# A minibinder against a Patescibacteria ferredoxin

We begin with a 94-residue minibinder that rests its first and third helices on a ferredoxin from the Patescibacteria group.

Here is the target: MAKSKVITGETVELKIEIDQETCIGCGTCSVIAPDSFELDKNFKSCLKSPIKDNKKTILEAAQSCAVDAIKVIDNRSGKQLWPES

And the starting design: SQEKMEAFRKLIRLMFEAMKEDIEEAQKIMDETGASDEAKETLAMLKMMYEIEREELLEEADNANSVKDLIKVNQKVGFFMDFLFKNLEEALNQ

Predicted starting complex, target first:
């Protein structure tokens, strides 16, 4: 079974999706964007509620993921900002 | 910044502590349930790999001079942790 743990969250500007099955647990997202990401007890990336980092910082966190477990989507247009396709 | 570097170093140490805890739990389960010889050999190998990786990567983290370098160390630790957890789970199921 693929994708059984997808964490989702939103800001006004962004929809953020985390594929926890893909996540290796390195925690870089939680250090780069500490007001938006945290690690759960299994060292998997998840989202804080509320998500407080700005768009640039959230994108930097997603871009730092070696396995591209974090998808960032523009909430208004629906365009996927990261990973770029 | 120095704050992000300290945060990454702290995270790396927490990752190794989590791995150590899982190794100890796997050992306890095997002792209590009577694991196969293959599972015991796998656990022994993982323990050796854990000690080698811990020494090498903690030293690399302590010597890192930039946030960019520490991110690379965290990625290496993350890949090893993922490998370790998956192999521990597999050994316990066999």
């Amino acid at each position: 079974m693929a994708k059984s743990k997808v964490i989702t969250g939103e800001t006004v500007e962004l929809k953020i999706e985390i594929d926890q099955e893909t996540c290796i647990g390195c925690g870089t997202c939680s250090v780069i964007a500490p007001d938006s990401f945290e690690l759960d007890k299994n060292f998997k990336s998840c989202l804080k509620s509320p998500i407080k980092d700005n768009k640039k910082t959230i994108l930097e966190a997603a871009q730092s993921c070696a396995v591209d477990a974090i998808k960032v989507i523009d909430n208004r247009s629906g365009k996927q900002l990261w990973p770029e396709s | 910044s120095q704050e992000k570097m300290e945060a990454f170093r702290k995270l790396i140490r927490l990752m190794f502590e989590a791995m150590k805890e899982d190794i100890e739990e796997a050992q306890k389960i095997m002792d209590e349930t009577g694991a196969s010889d293959e599972a015991k050999e796998t656990l022994a190998m993982l323990k050796m790999m854990y000690e080698i990786e811990r020494e090498e990567l903690l030293e690399e983290a302590d010597n890192a001079n930039s946030v960019k370098d520490l991110i690379k160390v965290n990625q290496k630790v993350g890949f090893f942790m993922d490998f370790l957890f998956k192999n521990l789970e597999e050994a316990l199921n066999q």

All structures and binding effects here come from computed models of the complex, and none is measured.

The binder's first helix runs from target Val31 across to Phe43. Its third helix lies along the target loop containing Ile24, Gly25 and Cys26, and reaches target Ser64, Ala66 and Val67. Every mutation is in the binder, and we compare each mutant with the reference, the best design so far, which at first is the starting design.

1. Ala7Leu and Gly78Ile enlarge two small residues. Ala7, in the first helix, rests on target Val31, while Gly78, in the third, grazes target Ile24 and Cys26. For this pair, predicted binding is far lower. No reliable pose emerges. Crowding is a plausible cause, though either mutation could be responsible.

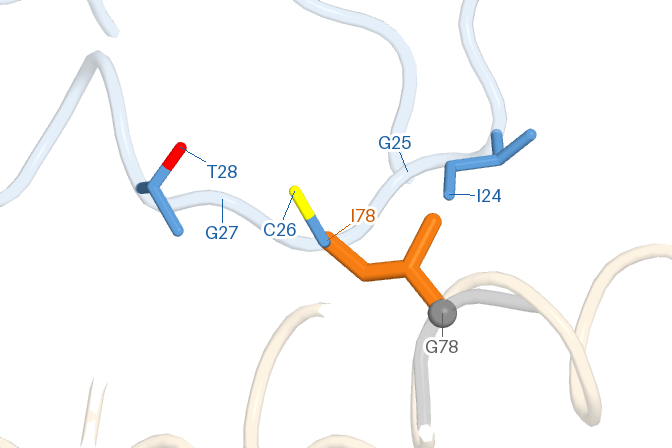
Gly78Ile overlaid on the reference pose near target Ile24 and Cys26, with the old residue gray, the new one orange and target residues blue. Each close-up shows one of several predicted models, with close polar atoms joined by dashes; the discussion ignores those that don't recur across predictions.

2. Ile71Thr changes a third-helix residue that lightly brushes target Thr28 and Ile32. Set against the reference, this mutant is a weaker predicted binder. Its placement is uncertain, and the light original contacts explain little, although the smaller, polar threonine may give up useful hydrophobic cover.

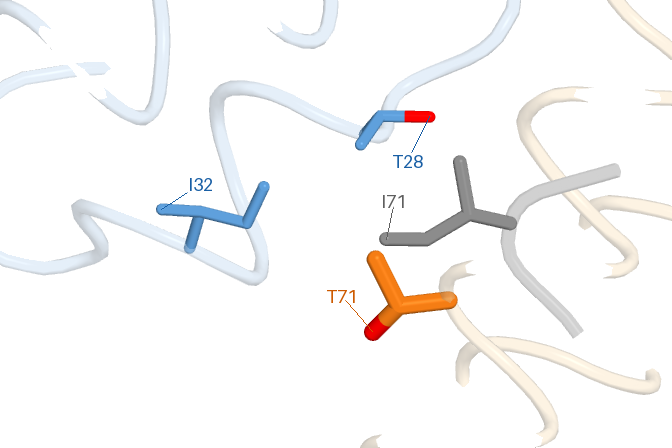
Ile71Thr beside target Thr28 and Ile32.

3. Leu14Met and Met15Phe alter neighbors in the first helix. Leu14 just reaches target Phe43, and Met15 lies against target Cys26 and Phe43. Our model estimates that binding hardly changes, so the reference stays. Met14 still grazes target Phe43, while Phe15 keeps both partners and adds target Leu39. Other contacts appear, but binder Met81 loses target Phe43. Extra contacts need not add up to a gain.

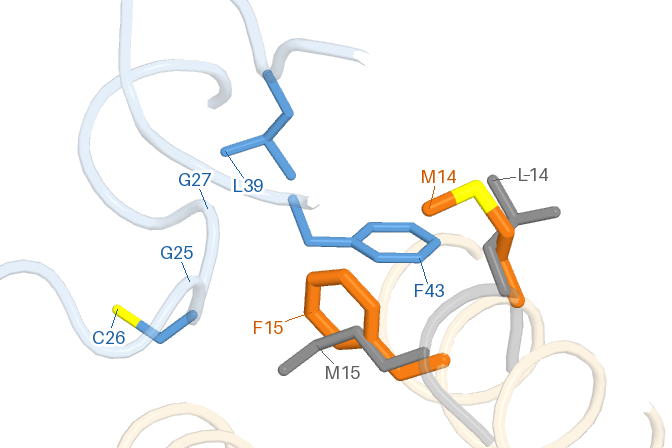
Leu14Met and Met15Phe with target Cys26, Leu39 and Phe43.

4. Gly78Leu puts a side chain where glycine skims target Ile24 and Cys26. Against the reference, the prediction is far worse. The model cannot settle on a pose. Since this mutation stands alone, we can infer that the helix probably passes too close to the target loop to fit a leucine.

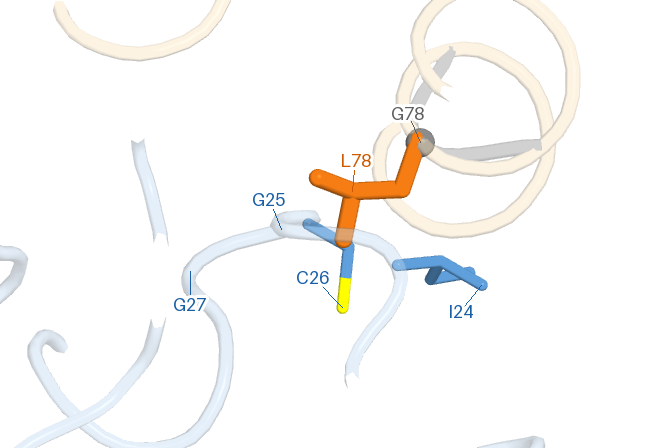
Gly78Leu overlaid on the reference pose, with target Ile24 through Gly27.

5. Met15Leu and Asp82Ser come together. Met15 contacts target Cys26 and Phe43, and Asp82, in the third helix, leans on target Ile24. Following these mutations, we expect the target to be bound less well than by the reference. The new contacts are unclear. Leucine's branching or serine's shorter reach could matter, and we cannot separate them.

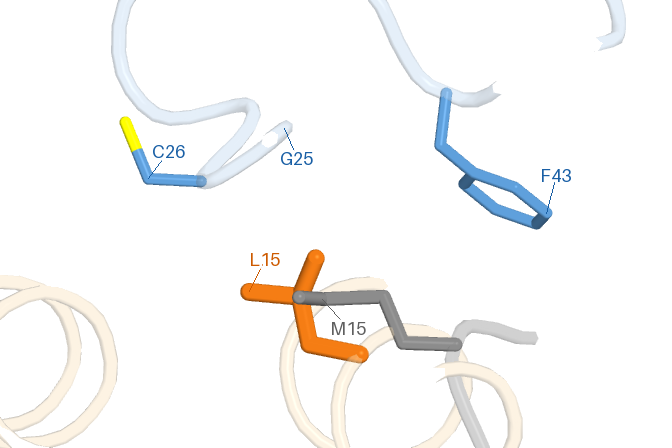
Met15Leu near target Gly25, Cys26 and Phe43.

6. Leu11Asp and Gln75Met affect both contacting helices. Leu11, in the first, covers target Gly27. Gln75, in the third, hydrogen-bonds to the backbone of target Ser64 and rests on target Ala66. The modelled complex shows severely impaired binding. There is no dependable pose, but methionine cannot donate that hydrogen bond, and aspartate may bury a charge. Either could contribute.

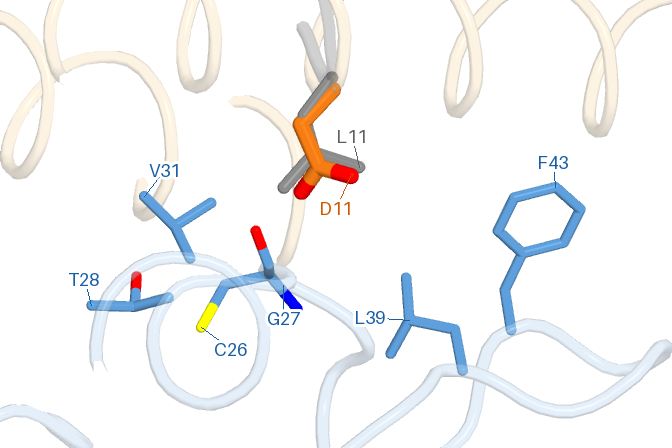
Leu11Asp among target Gly27, Val31, Leu39 and Phe43.

7. Leu11Gln places a neutral, polar side chain where leucine covers target Gly27. For this mutation, predicted binding is about steady, and we keep the reference. Gln11 touches target Gly27 and Val31, and binder Asn74 gains a hydrogen bond to target Thr28. Apparently position 11 does not require a fully hydrophobic residue.

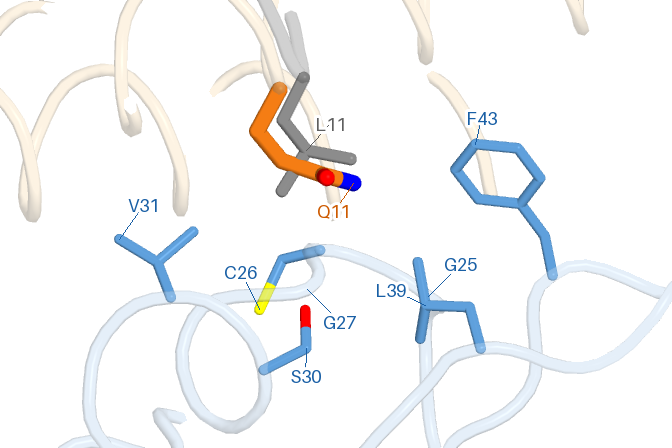
Leu11Gln with target Gly27, Ser30 and Val31.

8. Gly78Asp brings a short acidic side chain to the spot that grazes target Ile24 and Cys26. Compared with the reference, this mutant is predicted to be a much weaker binder. It has no convincing placement. Leucine and aspartate differ in chemistry yet fare alike, which suggests that the shared problem is space.

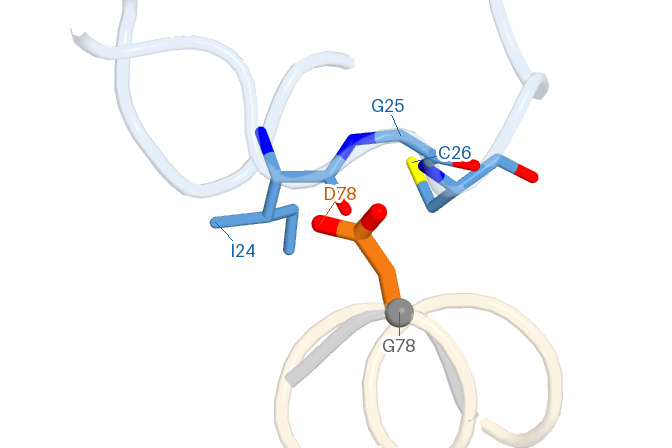
Gly78Asp overlaid on the reference pose, beside target Ile24, Gly25 and Cys26.

9. Asn74Glu replaces a third-helix amide that hydrogen-bonds to the backbone of target Cys26. Our model estimates that this diminishes binding. The pose becomes uncertain. Glutamate is longer, and its charged side chain cannot donate a hydrogen bond, so it probably fails to reproduce the backbone contact.

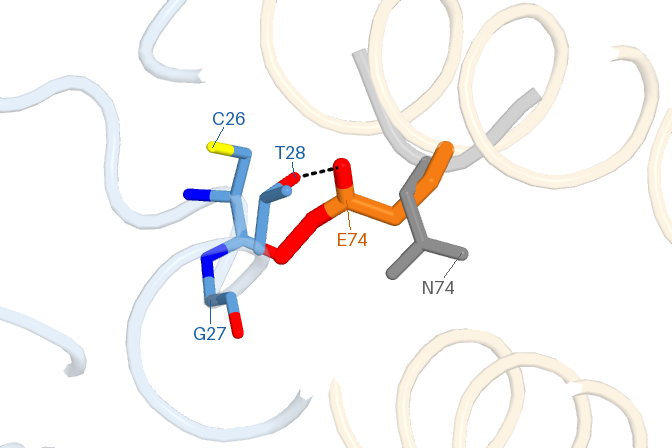
Asn74Glu near target Cys26, Gly27 and Thr28.

10. Leu11Glu introduces a negative charge where leucine meets target Gly27. Mutant and reference come out roughly equivalent in the prediction, so leucine stays. Like glutamine, Glu11 contacts target Gly27 and Val31. Both side chains may be long enough to lie on the surface while keeping their polar tips in water.

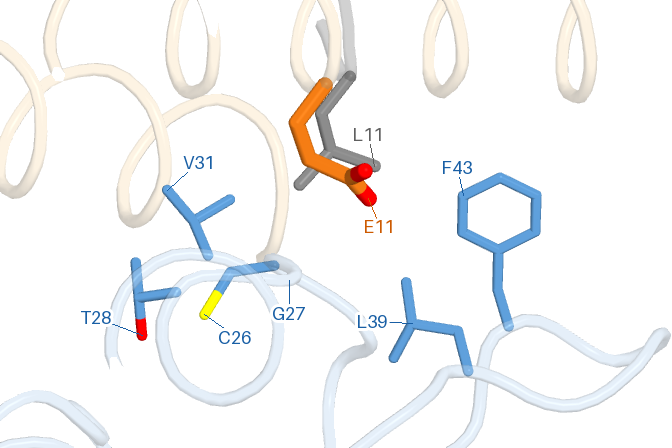
Leu11Glu with target Gly27, Thr28 and Val31.

11. Phe8Met is paired with Gln75Trp. Phe8, in the first helix, sits on target Thr28 and Val31, while Gln75 bonds to the backbone of target Ser64 and touches target Ala66. We expect the target to be bound far more weakly than by the reference. No trustworthy arrangement results. Losing the flat phenyl ring, or trading an amide for a bulky indole, could each be costly.

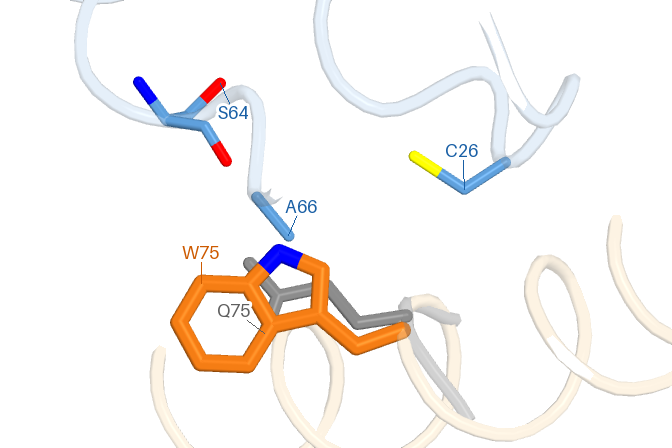
Gln75Trp overlaid on the reference pose, with target Cys26, Ser64 and Ala66.

12. Phe8Ile changes only the ring that lies on target Thr28 and Val31. The computed complex shows impaired binding. We cannot read its contacts with confidence. Isoleucine is hydrophobic too, so phenylalanine's reach and broad face are probably what suit this target helix.

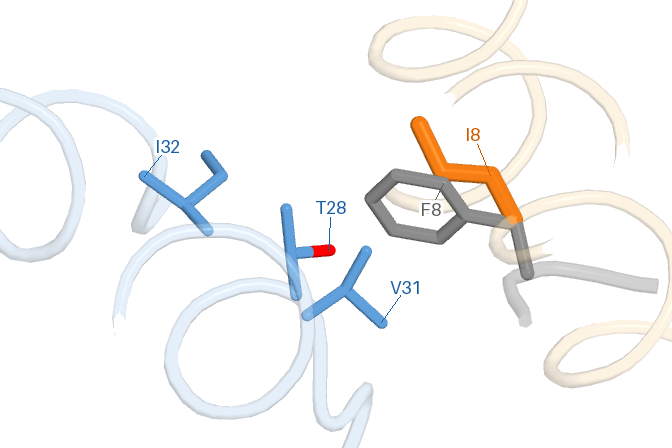
Phe8Ile beside target Thr28, Val31 and Ile32.

13. Met15Ser shortens the side chain lying against target Cys26 and Phe43. For this mutation, predicted binding is higher, and the mutant becomes the reference. Ser15 only grazes target Phe43, while binder Asn74 now nestles against target Cys26 and hydrogen-bonds to target Thr28. A small residue may let the binder settle more snugly than methionine, leucine or phenylalanine does. That hydrogen bond also appears with Leu11Gln, without a gain, so it is unlikely to be the whole explanation.

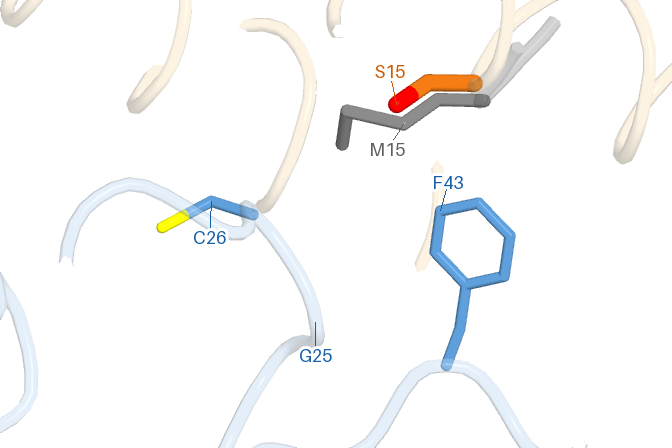
Met15Ser near target Gly25, Cys26 and Phe43.

14. Ala18Gly removes a first-helix methyl group that presses on target Phe43. Against the new reference, the prediction is far worse. The binder has no well-defined placement. Glycine may both leave a gap beside the aromatic ring and loosen the helix.

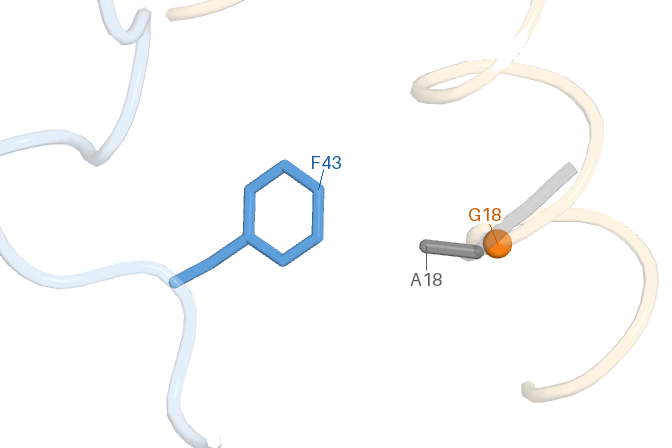
Ala18Gly overlaid on the reference pose, next to target Phe43.

15. Ala18Asp and Asn74Asp add two carboxylates. Ala18 touches target Phe43, and Asn74 hydrogen-bonds to target Thr28 and the Cys26 backbone. Our model estimates that the pair sharply diminishes binding. With no reliable pose, we can only suspect a charge against the ring, the loss of an amide donor, or both.

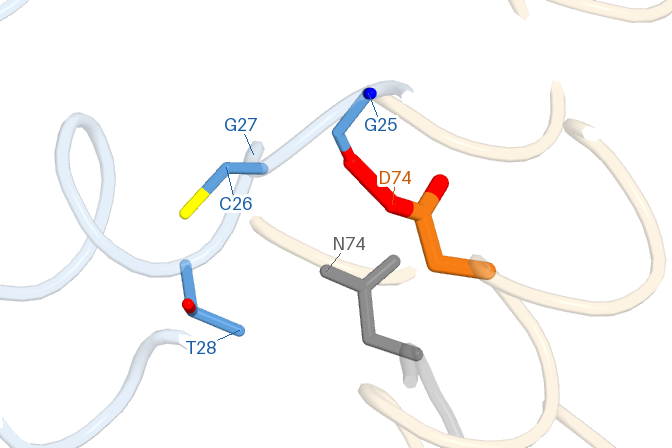
Asn74Asp with target Gly25 through Thr28.

16. Gly78Asp and Phe79Leu alter adjacent third-helix residues. Gly78 skims target Ile24 and Cys26, and Phe79 spans target Ile24, Ala66 and Val67. The computed result is far worse than the reference. The pose is unresolved. Gly78Asp alone is already very damaging in the starting design, so we learn little about Leu79.

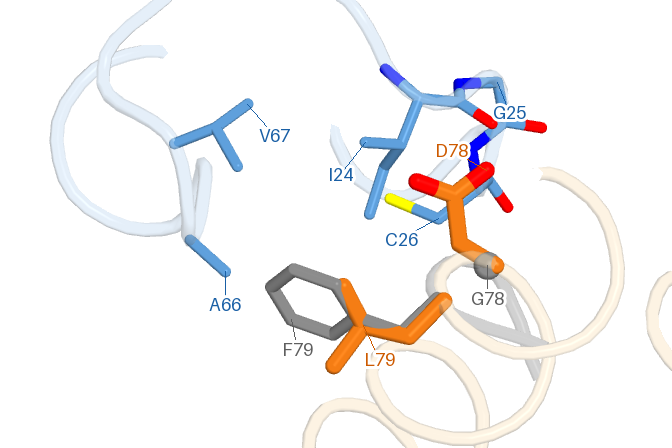
Gly78Asp and Phe79Leu overlaid on the reference pose, with target Ile24, Cys26, Ala66 and Val67.

17. Ala7Gly removes the methyl group resting on target Val31. We expect the target to be bound about as well as by the reference, which we retain. Gly7 hardly reaches that valine, while binder Lys4 picks up target Ile32. This methyl seems more dispensable than the one on Ala18.

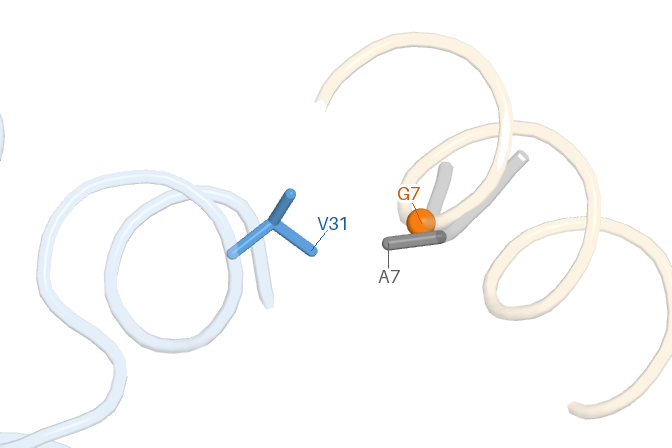
Ala7Gly beside target Val31.

18. Lys4Leu and Leu11Gln both lie in the first helix. Lys4 hydrogen-bonds to the backbone of target Val31, and Leu11 covers target Gly27. The modelled complex shows greatly improved binding, and this mutant becomes the reference. Leu4 lies against target Val31, Gln11 touches target Gly27 and Val31, and binder Phe8 gains target Ile32, while binder Ala7 loses its contact with the valine. Better enclosure of this hydrophobic patch may outweigh the lost hydrogen bond. Leu11Gln alone makes little difference in the starting design, which hints at a role for Leu4, but Ser15 is now present too, so neither mutation can take sole credit.

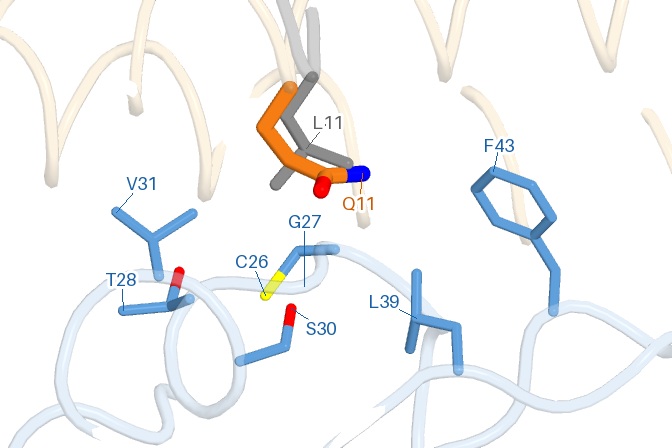
Leu11Gln among target Gly27, Ser30, Val31 and Leu39.

19. Asp37Pro, in the second helix, and Glu89Asp, in the third, change residues with no consistent target contact. For this pair, predicted binding is essentially steady, and the reference stays. Neither new residue engages the target, which probably explains the result.

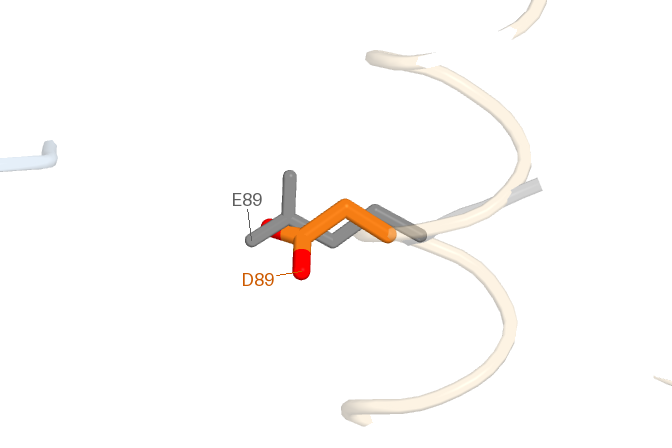
Glu89Asp, with no target residue near enough to be drawn.

The best design overall is therefore mutant 18, which carries Lys4Leu, Leu11Gln and Met15Ser. It has a confidently modelled interface and is predicted to bind far better than the starting design.

Its sequence is: SQELMEAFRKQIRLSFEAMKEDIEEAQKIMDETGASDEAKETLAMLKMMYEIEREELLEEADNANSVKDLIKVNQKVGFFMDFLFKNLEEALNQ

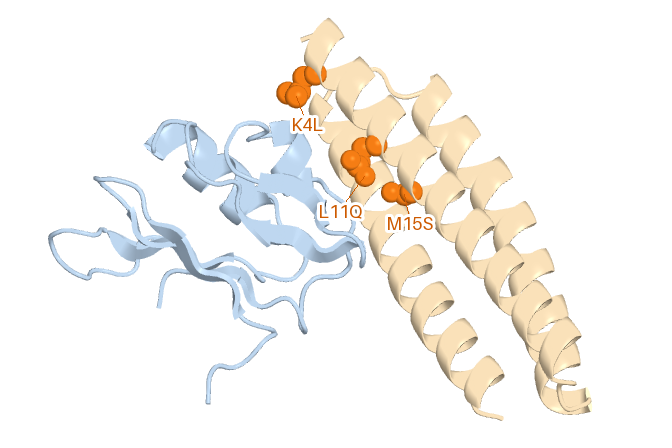
The final complex, with the target pale blue, the binder pale orange and the side chains changed by Lys4Leu, Leu11Gln and Met15Ser as orange spheres.

So what does this target want? Along the binder's first helix, the predictions favor hydrophobic cover for target Val31 and Ile32, with an aromatic ring at position 8 and leucine at 4, the latter tested only together with Gln11. Position 11 accepts leucine or a long polar side chain. Near target Phe43, they favor small residues, serine at 15 and alanine at 18, but going down to glycine at 18 is costly.

Along the third helix, they favor the Asn74 amide, which bonds to target Thr28 and the Cys26 backbone, and glycine at 78, where the helix passes the target loop. The best design also keeps Gln75 bonded to the backbone of target Ser64, Phe79 across target Ile24, Ala66 and Val67, Met81 on target Gly25 and Phe43, and Asp82 on target Ile24, though no mutant isolates their contributions. On these predictions, the clearest things to avoid are a side chain at 78, an acid in place of Asn74, and the loss of either the Phe8 ring or the Ala18 methyl.